# Fitting a minibinder to the YjcQ protein

The surface of the YjcQ protein that this minibinder covers is built from helices and the loops between them. It mixes aromatic and aliphatic side chains with charged ones and stretches of exposed backbone.

The target sequence: MEEFKSIYKILAILHMSMDFEEWDKNLLSHESLNLSFPKWSRIMSMLLKEGYISGGEMIESVEGFYPRIKLIRPEITLKGLEYLEENSLMKEAIRLIQGDSNIVKWEEI

The starting binder, 64 residues long: SIYEGMSTADLLFNITDPDFLRRQGKSPMQVVLEYEAYQRATGQLTPRVRNNVEIIKAFVRAFL

The starting design has no reliably predicted position on the target. Each candidate below makes one change to the parent, the best design so far, and is ranked against it. All structures and binding outcomes here are computed predictions, and none comes from an experiment.

## 1. R48V

Would R48V, in the binder's fourth helix, be a step backward? No, it is a large predicted step forward.

The binder now settles into a defined position, with V48 against the target's W23 and D24. A compact hydrophobic side chain probably fits beside this loop better than a long, charged arginine, though there are no dependable earlier contacts to compare. This candidate becomes the parent.

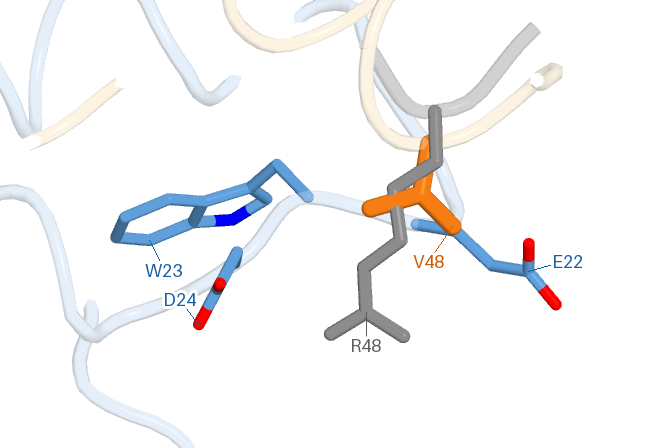
R48V beside target E22, W23 and D24, with the old side chain in gray, the new one in orange and target residues in blue. Only one of the repeated predictions is pictured each time, with dashes for its possible hydrogen bonds; the description keeps to bonds found in a majority of the models.

## 2. T16W

Is predicted binding lower or higher after T16W, in the binder's first helix? Lower.

T16 touches the target's K9 and forms a hydrogen bond with it. Tryptophan keeps the touch but loses the bond, which suggests that the lysine is better served by an oxygen acceptor than by a broad ring. The parent keeps threonine.

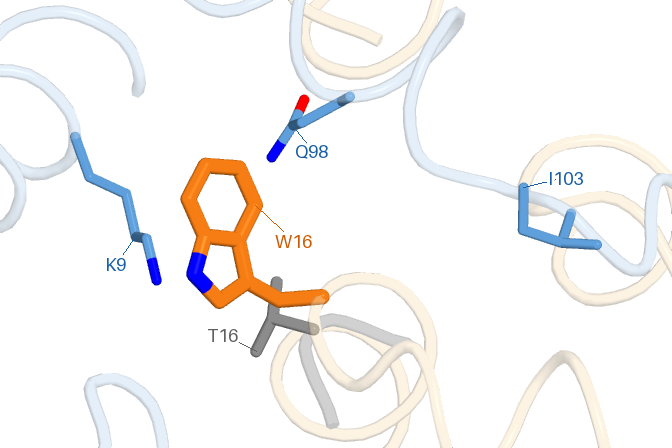
T16W with target K9, Q98 and I103.

## 3. N52S

Where does N52S belong: stronger binder, weaker binder or no change? Stronger binder, by prediction.

In the fourth helix, N52 rests against target W23, D24 and L27 and hydrogen-bonds to the D24 backbone. Serine keeps only the bond. Meanwhile, binder T8 gains a hydrogen bond to target D24, and binder A9 meets target N26, so the shorter side chain may let the first helix settle closer. N52S is carried forward.

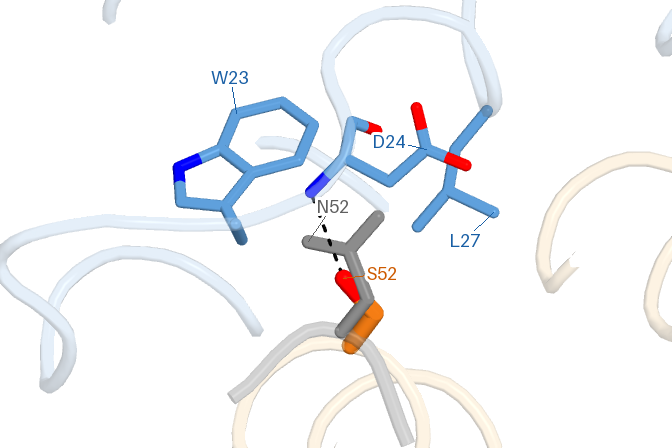
N52S with target W23, D24 and L27.

## 4. A9Y

Does A9Y set the binder back? Yes, predicted binding worsens sharply.

A9, in the first helix, lies against target N26 while its backbone hydrogen-bonds to target D24. Tyrosine still reaches N26, but the backbone bond disappears, perhaps because accommodating this ring shifts the helix. The change is dropped.

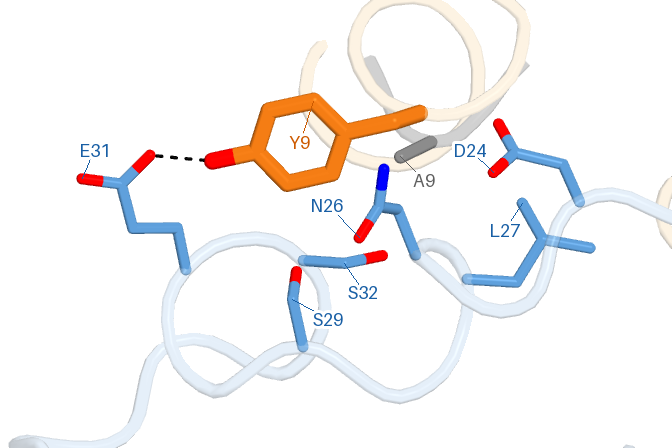
A9Y among target D24, N26, L27 and S32.

## 5. I55M

Does modelled binding fall or rise with I55M? It falls.

From the fourth helix, I55 nestles among target M16, S17, F20 and W23, a largely hydrophobic patch. Methionine meets the same residues, so the contacts do not explain the loss. Its more flexible chain may simply cost more to hold still. Isoleucine stays.

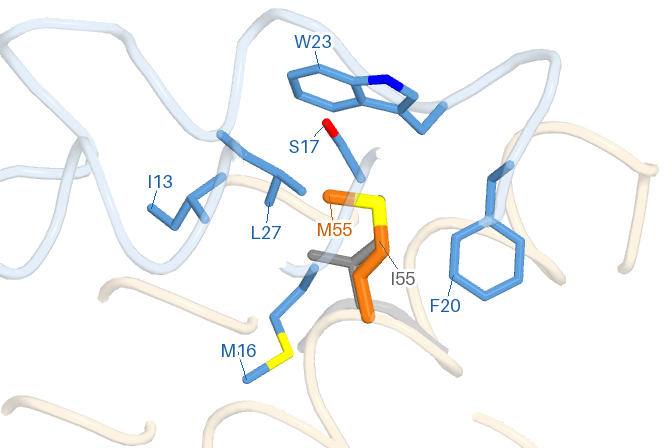
I55M among target M16, S17, F20 and W23.

## 6. N51D

Is the N51D candidate stronger, weaker or unchanged? It is predicted to be weaker.

N51, in the fourth helix, leans on target F20 and hydrogen-bonds to the backbone of target E22. Aspartate keeps the F20 contact but loses the bond, and binder V48 loses touch with E22. The likely trouble is that aspartate lacks the amide's hydrogen bond donor and brings negative charge to an acidic loop. The parent stands.

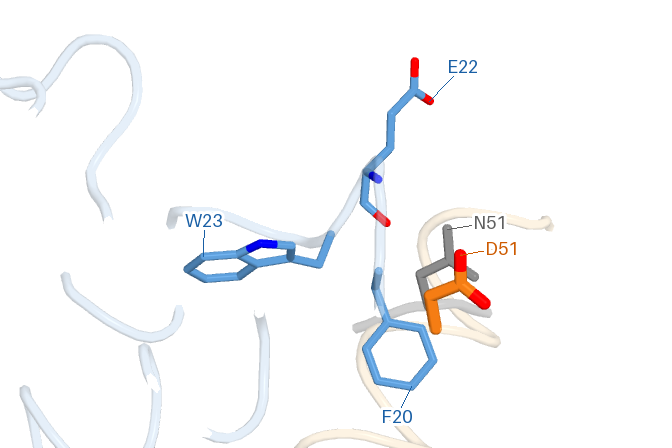
N51D with target F20, E22 and W23.

## 7. L12M

Would L12M be a step backward? No, in the prediction it is more like standing still.

Leucine at this first-helix position contacts target L27. Methionine meets target K9 and I13 instead, and binder F63 picks up target K91. The new packing seems to offset the old, and the parent keeps leucine.

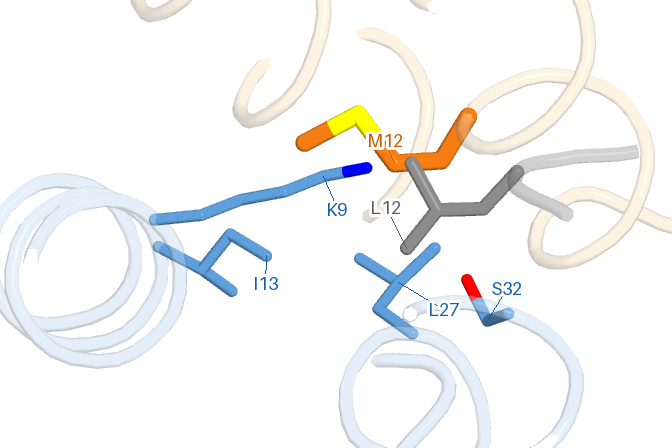
L12M with target K9, I13, L27 and S32.

## 8. V48A

Is binding expected to be lower or higher after V48A? Lower.

In the current parent, V48 spans target E22, W23 and D24. Alanine reaches only E22, so valine's extra methyl groups appear to provide useful coverage of the loop. Valine is retained.

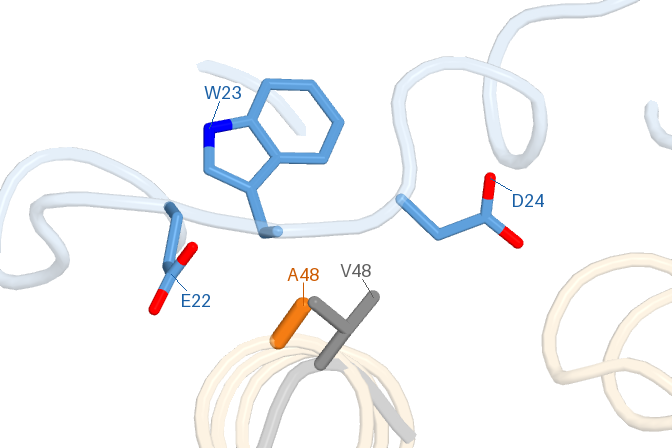
V48A beside target E22, W23 and D24.

## 9. N51V

Which bin takes N51V: stronger, weaker or no change? Weaker, and by a wide predicted margin.

The parent's N51 contacts target F20 and bonds to the target's E22 backbone. With valine, the binder cannot be placed reliably, so there are no new contacts to read. A branched side chain unable to form that bond plausibly suits the spot poorly. Asparagine stays.

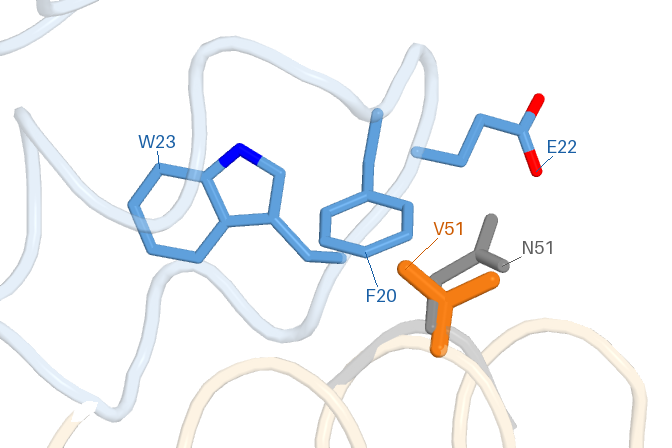
N51V with target F20, E22 and W23.

## 10. A9L

Does the binder lose ground with A9L? Yes, computed binding is far worse.

Leucine preserves alanine's contact with target N26 and adds target S32, but the hydrogen bond from the binder's backbone to target D24 is gone. As with tyrosine, side-chain packing seems a poor substitute for that bond. The parent is unchanged.

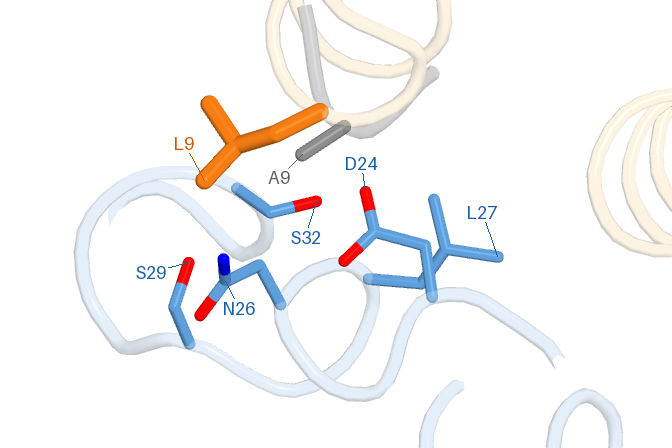
A9L among target D24, N26, L27 and S32.

## 11. I56Q

Is predicted binding lower or higher with I56Q? Neither; it is essentially the same.

I56, in the fourth helix, sits against target L27, which glutamine only grazes. Elsewhere, binder T16 closes on target K9 and binder I55 on target I13. These gains may compensate, or the original contact may matter little. The change is not kept.

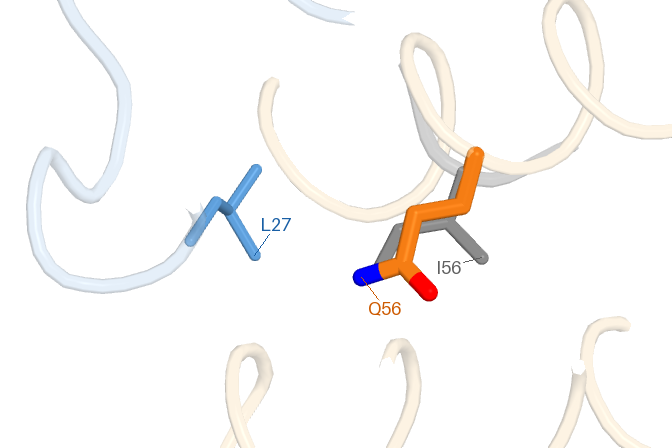
I56Q beside target L27.

## 12. N51M

Does N51M give a stronger binder, a weaker one or no change? A weaker one, as modelled.

Methionine lies against target F20 and E22, and binder F63 gains target K91, but asparagine's hydrogen bond to the E22 backbone is lost. Together with aspartate and valine, this points to the amide as the useful feature of N51, which stays.

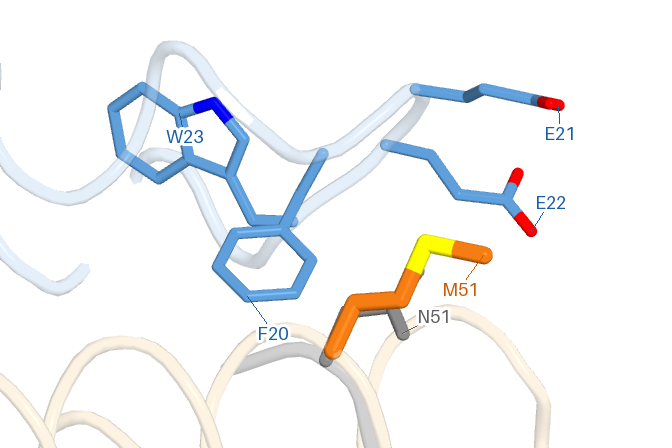
N51M with target F20, E21, E22 and W23.

## 13. A9I

Would A9I be a setback? Yes, a large one for predicted binding.

Alanine's backbone bond to target D24 and its contact with target N26 give way to a complex with no trustworthy arrangement. Isoleucine branches right next to the backbone, which may obstruct the approach to D24. The parent keeps alanine.

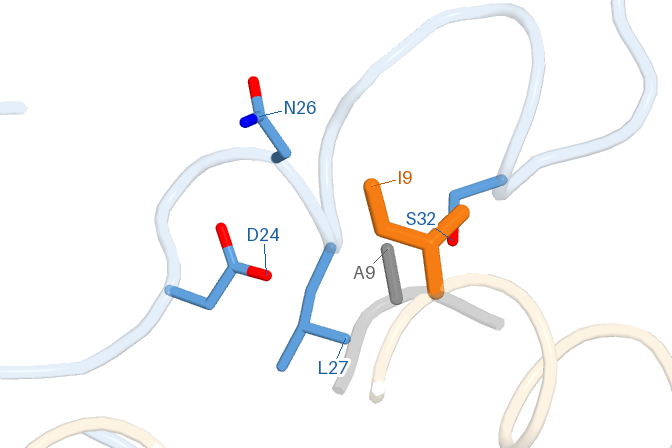
A9I with target D24, N26, L27 and S32.

## 14. S52I

Does S52I lower or raise expected binding? It lowers it greatly.

Isoleucine removes the hydroxyl that bonds to the target's D24 backbone, and the binder no longer finds a dependable position. Since serine also outranks asparagine, this site probably favors a side chain that is both small and polar. Serine remains.

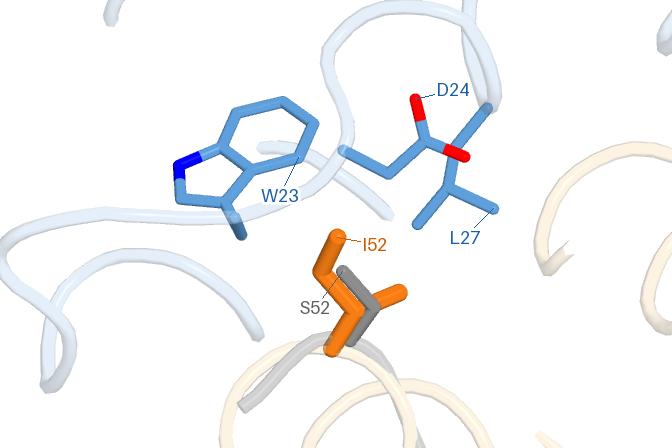
S52I laid onto the parent's pose, with target W23, D24 and L27.

## 15. T16Q

How does T16Q sort: stronger, weaker or no change? Stronger, with a large predicted gain.

In this parent, T16 only brushes target K9. Glutamine hydrogen-bonds to K9 and to the backbone of target S32. Its longer reach and an amide that can both donate and accept likely let it bridge groups that threonine and tryptophan cannot. This candidate becomes the parent.

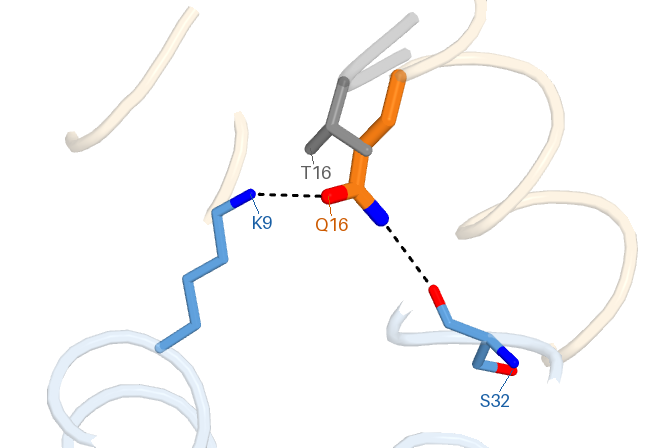
T16Q with target K9 and S32.

## 16. E54F

Is E54F a step backward? No, predicted binding stays about where it is.

Glutamate and phenylalanine both rest on target F20 from the fourth helix. Binder I55 gains target I13, while binder F13 loses target N34. Pairing aromatic rings here brings no evident net benefit, and glutamate stays.

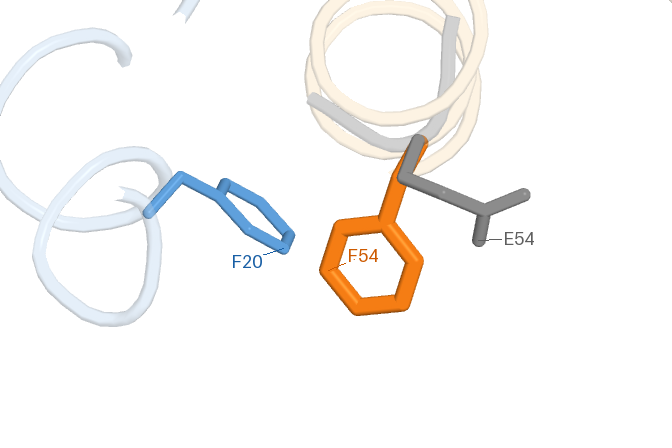
E54F beside target F20.

## 17. A9H

Is computed binding lower or higher after A9H? Neither; it is about level.

The backbone of A9 now bonds to target D24 and S32. Histidine loses the S32 bond, and binder F13 loses target N34. However, H9 keeps the backbone bond to D24, adds a side-chain bond to it, and extends its packing from target N26 to D24 and L27.

A larger residue thus seems tolerable if the D24 bond survives, although this parent also carries Q16, which the earlier candidates at this position lack. Alanine is retained.

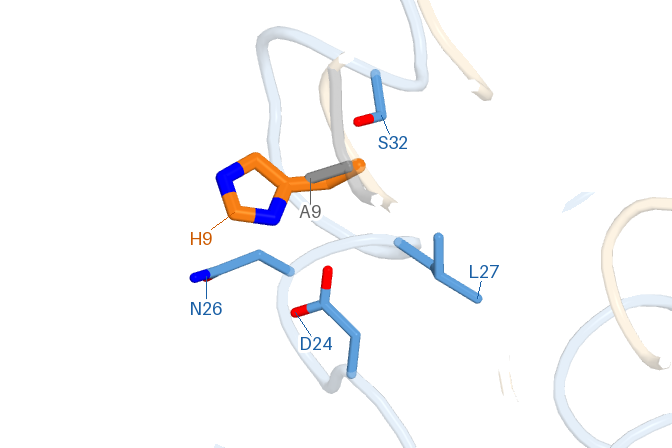
A9H with target D24, N26, L27 and S32, the old binder laid onto the new pose.

## 18. I55Y

Is the binder stronger, weaker or unchanged with I55Y? Much weaker, according to the prediction.

The parent's I55 fits among target M16, S17, F20, W23 and L27. Tyrosine leaves the binder's placement unresolved, possibly because its long, rigid ring and hydroxyl cannot fit that pocket. The change is discarded.

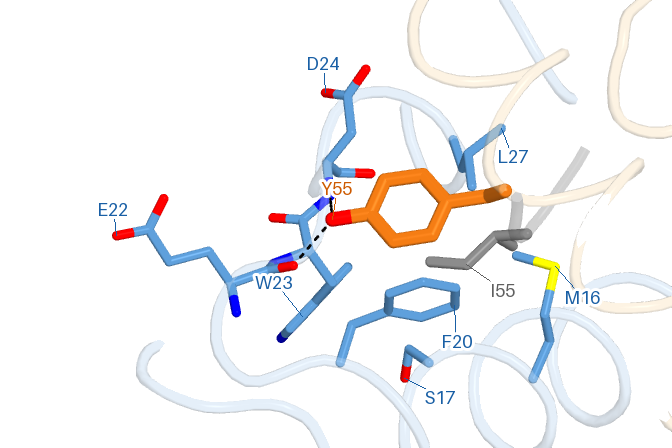
I55Y among target M16, S17, F20, W23 and L27.

## 19. F63W

Would F63W move the binder backward? Yes, modelled binding worsens.

Near the end of the fourth helix, F63 lies against target Y8, K9 and A12. Tryptophan keeps Y8 and A12 but trades K9 for target K91, suggesting that the larger ring sits less snugly on the target helix. Phenylalanine stays.

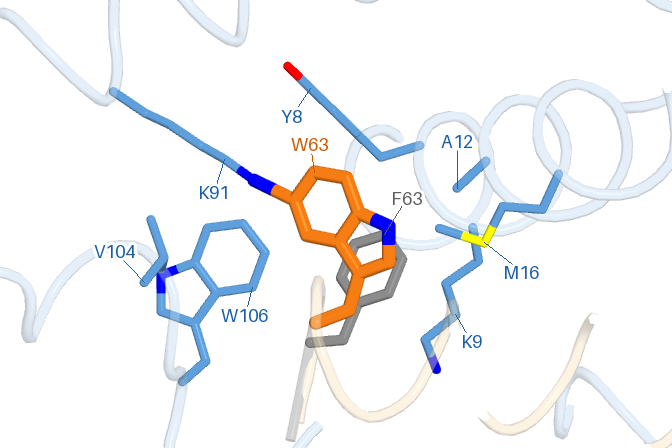
F63W with target Y8, K9, A12 and K91.

## The resulting design

The best design is candidate 15, which combines R48V, N52S and T16Q. It ranks far above the start in predicted binding, and its interface is modelled with confidence.

Its sequence: SIYEGMSTADLLFNIQDPDFLRRQGKSPMQVVLEYEAYQRATGQLTPVVRNSVEIIKAFVRAFL

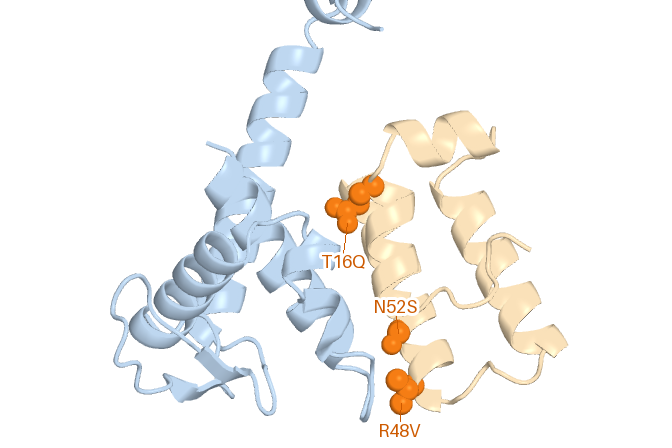
The whole final complex, with the target in pale blue, the binder in pale orange and side chains that differ from the start as orange spheres.

## What this target wants from a binder

The predictions favor a binder whose fourth helix fits closely along the target's loop from F20 to D24. Binder position 48 does best with valine, compact but able to cover more than alanine. Asparagine at 51 and serine at 52 supply hydrogen bonds to the loop's backbone. Hydrophobic replacements fare worse at both, as does aspartate at 51.

Farther along that helix, the predictions favor hydrophobic side chains of a particular shape: isoleucine over methionine or tyrosine at 55, and phenylalanine over tryptophan at 63. Binder F59 also contacts target K9 and I13, though no candidate tests it.

On the first helix, they favor glutamine at 16, reaching target K9 and the S32 backbone, over threonine or tryptophan. Binder position 9 appears to need its backbone bond to target D24, so alanine or histidine serves, while tyrosine, leucine and isoleucine are best avoided. Binder positions 12, 54 and 56 each tolerate the one replacement tried. Across this surface, the predictions argue against giving up a well-placed hydrogen bond just to add hydrophobic bulk.